A leucine on one helix of the target, a bacterial HD domain-containing protein, lay at the heart of the site, its hydrophobic side chain covered by a nanobody (VHH) binder. The same helix also presented a glutamate, an aspartate and a glutamine to the binder's loops.

Target sequence: MATLEQAIAFAAKQHAGQVDKANAPYILHPLRVMLNVPNIEHKIIAVLHDVLEDTETSIEDLQALGFQPHIIEAIVALTKQKVSHEYKPLNGPYKTLWRVL

Starting binder sequence: QVQLQESGGGLVQAGGSLRLSCAASGSTFIIRSSGWYRQAPGKEREFVAAITRNDYEMYADSVKGRFTISRDNAKNTVYLQMNSLKPEDTAVYYCAVGVKGLDFTLYWGQGTQVTVSS

Predicted complex (target, then binder):
């Protein structure tokens, strides 16, 4: 079962070399979001929330690394919401996470 | 549908080495992300190692430095090289793959027994 430490390490590796508009390392964004959420499960989702959109990471990679299905589902839902302005936010345990992202 | 066949298990003395193989067949998908898990009697299945599509490798702390995961995409096969084996590594070893477009769960092989004697 994947840990927060493993999620951080994976996210850092996948975002390596990416920069934001101010030319700062992109990994700082997922780390900042992670620090602003309260529990370990939400921190894992937060630190991984851009890997599907902004890196070559696939759902299959997350499965193989041992992340639980409900965590992967949340990352997929967050990714869909970010790429669709008309996408209705999901009701459920991750509703407040959208506000921090 | 993906079918997974593990091989290379067996009995080995402590300090020895084994190389496990997992061949995938019966699928039109190219399987590029895969993992190895193990289960000892009376214990839950635990993560051992995984390799992603872009060759990122992750290992359980208990096997770091001793085990190496690799793959051969042409053969659709994943390997686990196990060195410096310990009796604590005794378990059934399972290959697992993630498949695009499925229910976010892993597909499992039938497992291969690894027994490390002292």
């Amino acid at each position: 079962m994947a840990t927060l430490e493993q999620a951080i390490a994976f996210a850092a590796k996948q975002h390596a070399g990416q920069v934001d508009k101010a030319n700062a390392p992109y990994i700082l964004h997922p780390l900042r979001v992670m620090l602003n959420v309260p529990n370990i499960e939400h921190k894992i989702i937060a630190v991984l929330h851009d890997v599907l959109e902004d890196t070559e990471t696939s759902i299959e990679d997350l499965q193989a690394l041992g992340f639980q299905p409900h965590i992967i589902e949340a990352i997929v839902a967050l990714t869909k919401q970010k790429v669709s302005h008309e996408y209705k936010p999901l009701n459920g345990p991750y509703k407040t996470l959208w506000r921090v992202l | 549908q993906v079918q997974l066949q593990e091989s290379g298990g067996g009995l080995v003395q402590a300090g020895g080495s084994l190389r496990l193989s997992c061949a995938a067949s019966g699928s039109t998908f190219i399987i590029r992300s895969s993992g190895w898990y193990r289960q000892a009697p009376g214990k839950e299945r635990e993560f051992v190692a995984a390799i992603t599509r872009n060759d990122y490798e992750m290992y359980a702390d208990s096997v770091k430095g001793r085990f190496t995961i690799s793959r051969d995409n042409a053969k659709n096969t994943v390997y686990l090289q196990m060195n410096s084996l310990k009796p604590e590594d005794t378990a059934v070893y399972y290959c697992a793959v993630g498949v695009k477009g499925l229910d976010f769960t892993l597909y499992w092989g039938q497992g291969t027994q690894v027994t490390v004697s002292s």

Residues were numbered sequentially along each chain, not by an antibody scheme. In the starting design, the binder's CDR2 loop covered that leucine, Leu65, and reached across to target Phe10, Lys13 and Gln14. CDR1 met target Glu60 and Asp61, while CDR3 ran past Gln63 to a largely hydrophobic patch around Ile72. Each trial made one change to the baseline, the best design up to that point. All structures and binding outcomes were computed rather than measured, and these predictions would need experimental confirmation.

The first trial, A50D, replaced a CDR2 alanine that rested against target Leu65. The variant was expected to be a much weaker binder than the starting design. It could not be placed reliably on the target, perhaps because a larger, charged group would have to shed its water to sit against a leucine.

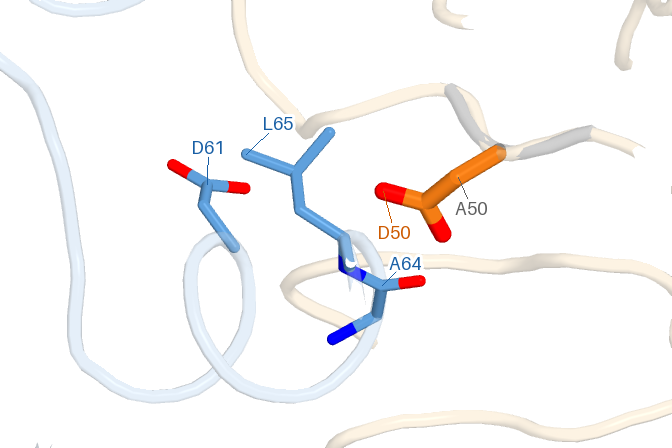
A50D overlaid on the baseline pose, with the old side chain in gray, the new one in orange and target Asp61, Ala64 and Leu65 in blue. Dashes in these pictures mark polar contacts in a single prediction; the discussion ignores those that don't recur across predictions.

A50Q put a neutral glutamine at the same contact with target Leu65. Here too the prediction was a far weaker binder, and no dependable pose emerged. Since acid and amide fared alike, size or polarity seemed a likelier cause than charge alone.

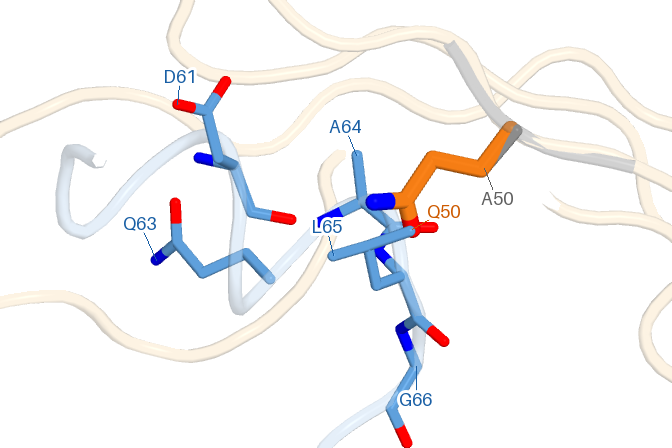
A50Q overlaid on the baseline pose, near target Gln63, Ala64 and Leu65.

In CDR3, K100R exchanged a lysine that lay against target Glu60 and hydrogen-bonded to it through its own backbone. This design was expected to be a much stronger binder and became the baseline. Arg100 kept both interactions and added a salt bridge with Glu60, while binder Phe47, in the framework, settled against target Leu65. The broad guanidinium group probably paired with the carboxylate more readily than the lysine amine had.

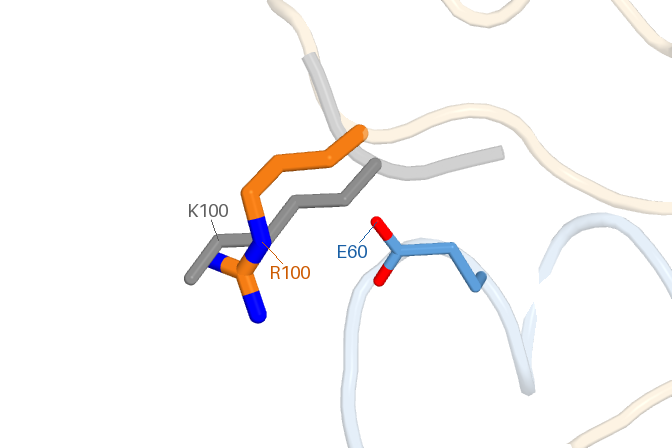
K100R shown with target Glu60.

T52L altered a CDR2 threonine in contact with target Asp61 and Leu65. Relative to the new baseline, a far weaker binder was predicted. Leu52 nevertheless kept those neighbors and reached target Phe10, as did binder Met58, and binder Tyr37 gained a hydrogen bond to the backbone of target Ala64. These added contacts did not explain the result, although hydrophobic bulk beside the charged Asp61 may have been costly.

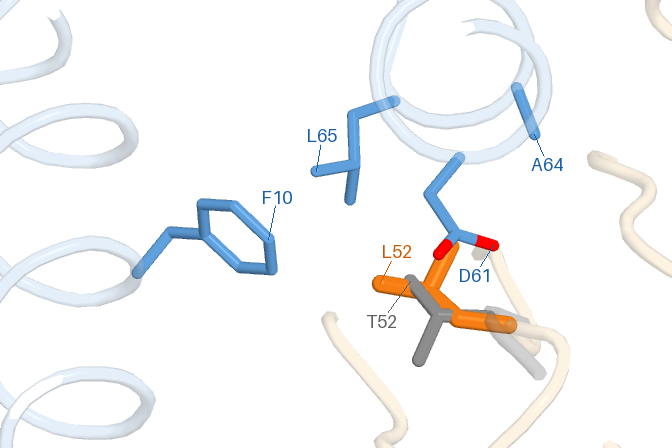
T52L among target Phe10, Asp61, Ala64 and Leu65.

Binder Tyr56, also in CDR2, leaned on target Phe10 and Lys13, and Y56H gave it a different ring. The change was expected to yield a much weaker binder, and the complex could not be modelled with confidence. The smaller, more polar histidine may have covered the phenyl ring and the lysine's hydrocarbon stem less well.

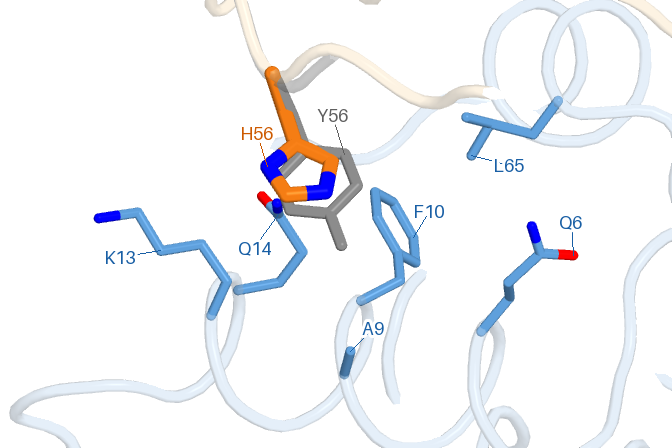
Y56H superimposed on the baseline pose, with target Phe10, Lys13 and their neighbors.

R53Y replaced a CDR2 arginine that lay along target Ser58 and Asp61, its backbone hydrogen-bonded to the latter. The outcome was a far weaker predicted binder. Tyr53 touched target Glu56 and Asp61 and formed hydrogen bonds to Gln14 and the backbone of Thr57, while binder Arg100 lost its backbone bond to target Glu60. The new bonds plausibly could not make up for removing a positive charge from beside an acidic surface.

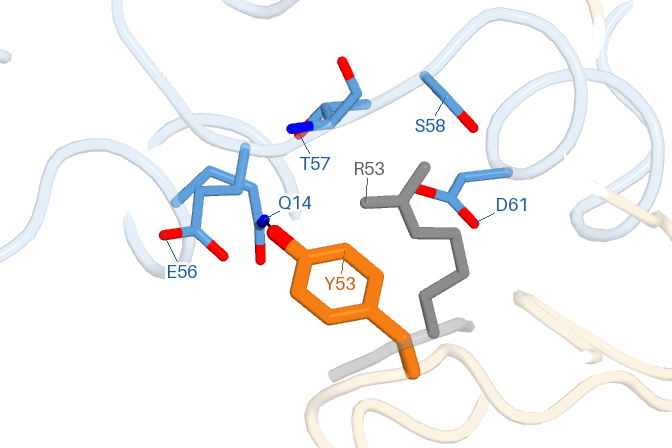
R53Y with target Gln14, Glu56, Thr57, Ser58 and Asp61.

G98R introduced a long side chain at a CDR3 glycine that only grazed target Glu60 and Gln63. This variant was expected to be a much weaker binder, and its placement was uncertain. Despite the nearby acid, there may have been no room for arginine, or the loop may have needed the flexibility of glycine.

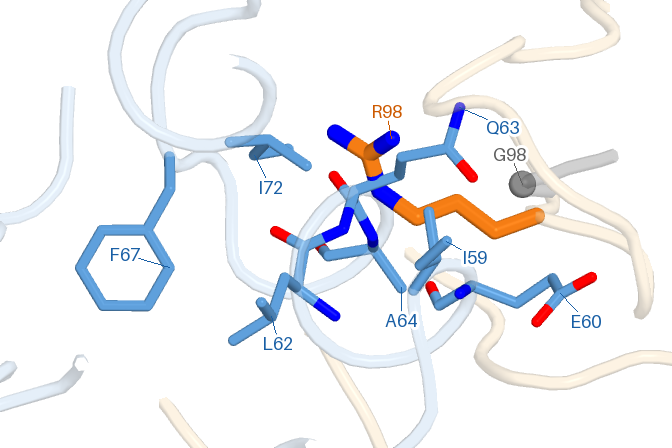
G98R overlaid on the baseline pose, among target residues including Ile59, Glu60, Gln63 and Ala64.

Further along CDR3, L106W changed a leucine that sat against target Gln63. A far weaker binder was expected. Trp106 touched both Gln63 and Ala64, and binder Tyr56 reached target Leu65, but binder Thr105 lost its backbone hydrogen bond to Gln63 and binder Phe104 parted from target Pro69. The bulky indole appeared to gain its contact by displacing the adjoining stretch of loop.

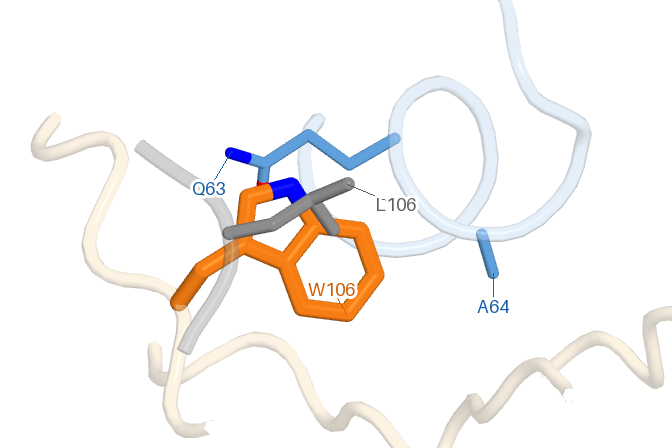
L106W beside target Gln63 and Ala64.

S33D concerned a CDR1 serine that hydrogen-bonded to the backbone of target Glu60 and to Asp61, against which it also nestled. The aspartate variant was predicted to be a much weaker binder. No trustworthy pose was found, but a larger side chain could have disrupted these close bonds, with repulsion from the target's acids adding to the cost.

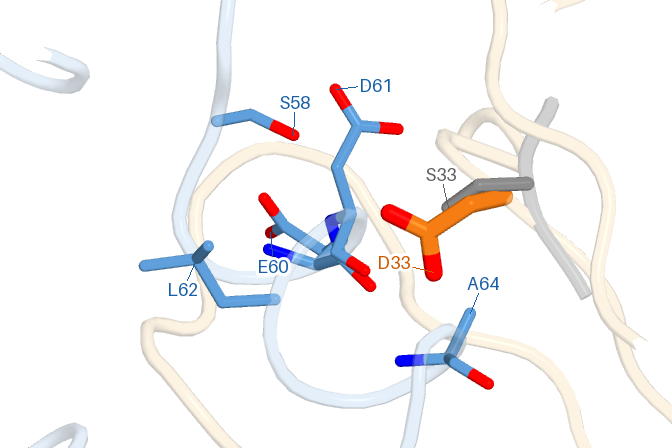
S33D superimposed on the baseline pose, near target Ser58, Glu60 and Asp61.

F104Y added a hydroxyl to the CDR3 phenylalanine that lay on target Ile59, Pro69, Ile72, Glu73 and Val76 and made a backbone hydrogen bond to Gln63. The design was expected to be a stronger binder, and the change joined K100R in the baseline. Tyr104 had the same partners, while binder Arg100 lost its backbone bond to target Glu60, so the contacts did not account for the gain. Possibly the hydroxyl suited the polar edge of the patch while the ring preserved the packing.

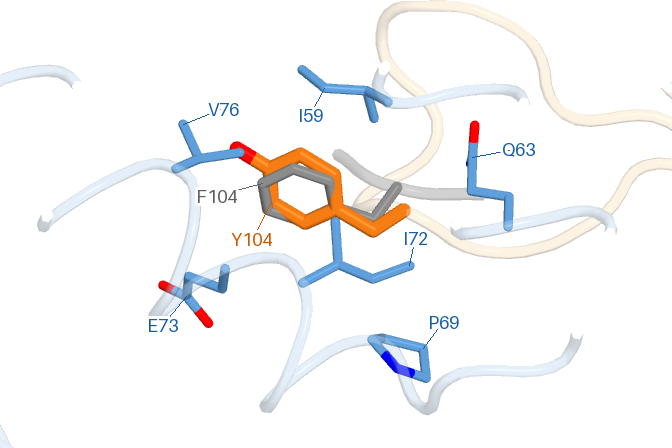
F104Y with target Ile59, Gln63, Pro69, Ile72, Glu73 and Val76.

S33Y returned to binder Ser33, still hydrogen-bonded to target Asp61 and the Glu60 backbone. Against the updated baseline, it was expected to give a far weaker binder. The variant had no convincing pose. Because tyrosine is uncharged, the result pointed to crowding or the loss of the serine's bonds as a problem shared with aspartate.

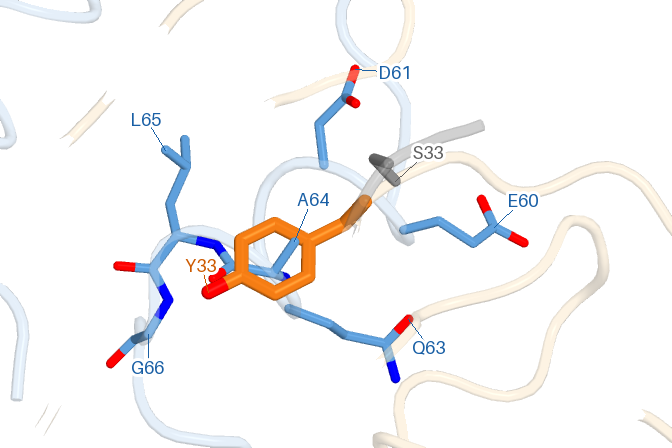
S33Y overlaid on the baseline pose, near target Glu60, Asp61 and Ala64.

Y104V put a small branched side chain in place of the ring that spanned the patch around target Ile72. The prediction was a much weaker binder. Val104 kept the backbone bond to target Gln63 and contact with Pro69, Ile72 and Glu73, but no longer reached Ile59 or Val76. Elsewhere, binder Arg53 gained a hydrogen bond to target Ser58 and a salt bridge with Asp61, and binder Tyr56 met target Leu65. However, binder Ser33 lost its bond to Asp61, and Arg100 its salt bridge with target Glu60. An aromatic ring probably both filled the patch and steadied the wider interface.

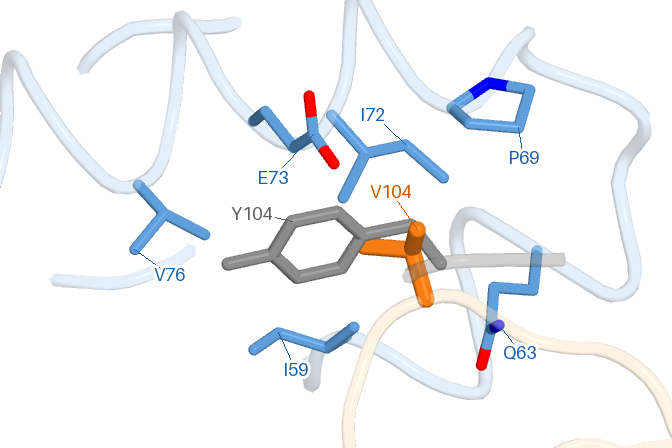
Y104V with target Ile59, Gln63, Pro69, Ile72, Glu73 and Val76.

S33R placed a positive charge where the binder's serine bonded to target Glu60 and Asp61. It too was expected to be a far weaker binder, with no reliable model of the complex. Acidic, aromatic and basic replacements had now fared alike, suggesting that the fit of a small hydroxyl mattered more here than complementary charge.

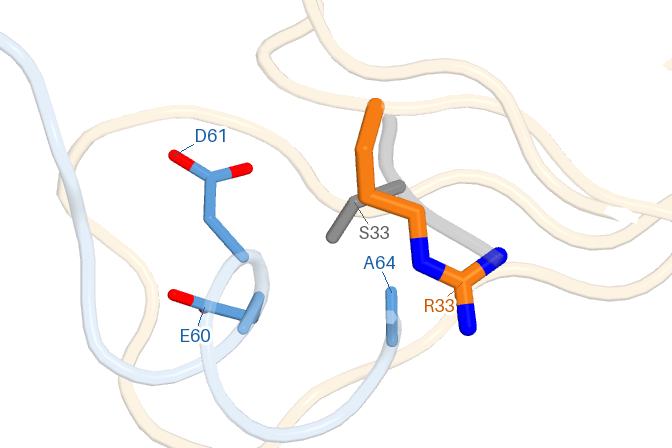
S33R beside target Glu60, Asp61 and Ala64.

The neighboring change, S34K, replaced a CDR1 serine that made only glancing contact with target Ala64. A much weaker binder was predicted, and its position on the target remained unresolved. So faint a contact offered little explanation, though a long, charged side chain might have disturbed the nanobody's own packing.

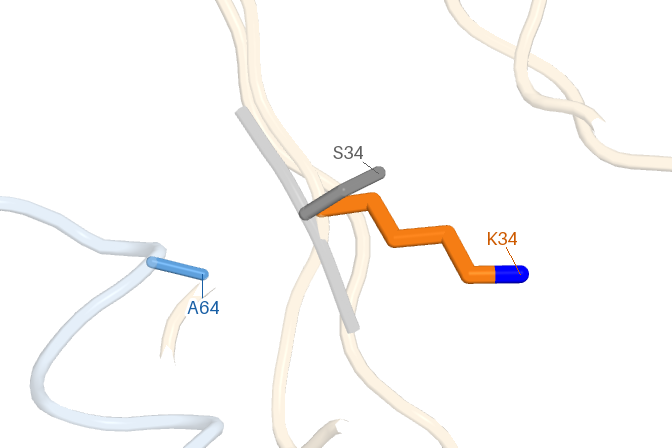
S34K superimposed on the baseline pose, with target Ala64.

In CDR2, N54W replaced an asparagine that hydrogen-bonded to target Gln14. The tryptophan variant was expected to be a far weaker binder. Its contacts could not be assigned with confidence, but an indole was unlikely to reproduce the geometry of the short amide.

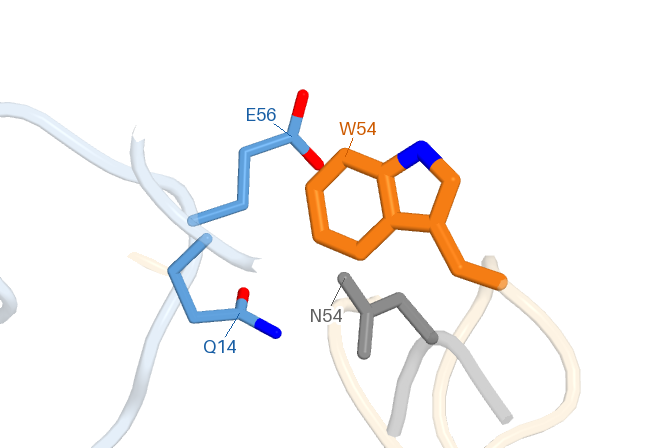
N54W shown with target Gln14 and Glu56.

N54Y offered a phenol in place of the same asparagine opposite target Gln14. Again the expectation was a much weaker binder, without a settled pose. Both aromatic residues can form hydrogen bonds, so the position seemed to call for compactness as well as polarity.

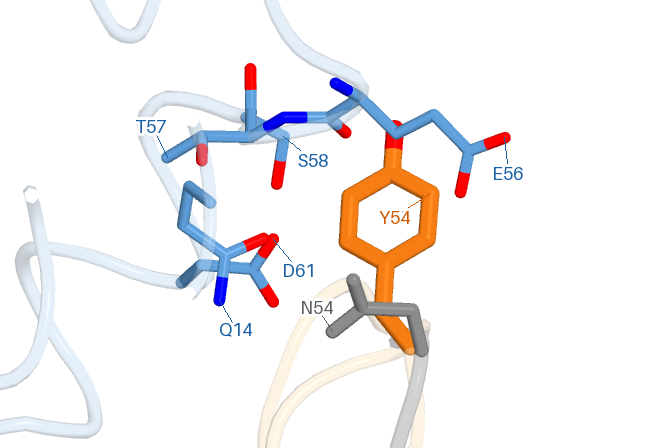
N54Y overlaid on the baseline pose, near target Gln14, Glu56 and Asp61.

The best design overall carried K100R and F104Y. It was expected to be a much stronger binder than the starting nanobody, and its interface was modelled with confidence.

Final binder sequence: QVQLQESGGGLVQAGGSLRLSCAASGSTFIIRSSGWYRQAPGKEREFVAAITRNDYEMYADSVKGRFTISRDNAKNTVYLQMNSLKPEDTAVYYCAVGVRGLDYTLYWGQGTQVTVSS

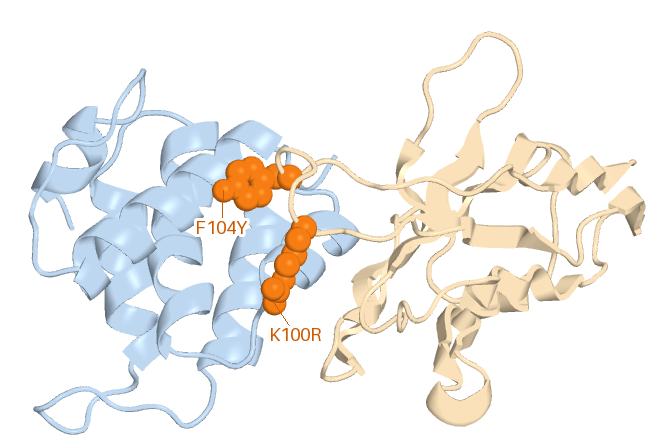
The whole final complex, with the target in pale blue, the binder in pale orange and the side chains changed by K100R and F104Y as orange spheres.

Taken together, the predictions favored a CDR3 with arginine at position 100, paired with target Glu60, and an aromatic ring at 104, preferably tyrosine, spanning the patch from target Ile59 to Val76. They also favored keeping binder Gly98 and Leu106, on either side of the stretch where the backbones of residues 104 and 105 bonded to target Gln63. In CDR1 and CDR2, the preferred side chains were small where the binder approached the central helix: serine at 33 for hydrogen bonds to target Glu60 and Asp61, serine at 34, and alanine at 50 and threonine at 52 against target Leu65. Around these, the models preferred arginine at 53 beside target Asp61, a compact asparagine at 54 for target Gln14, and tyrosine at 56 over target Phe10 and Lys13.

The predictions disfavored extra bulk along that helix, larger polar groups against Leu65, and smaller side chains at the aromatic positions 56 and 104. Neither a positive charge placed near the acidic surface nor a longer set of contacts was enough to improve predicted binding, which appeared to depend on each side chain fitting its space without unsettling its neighbors.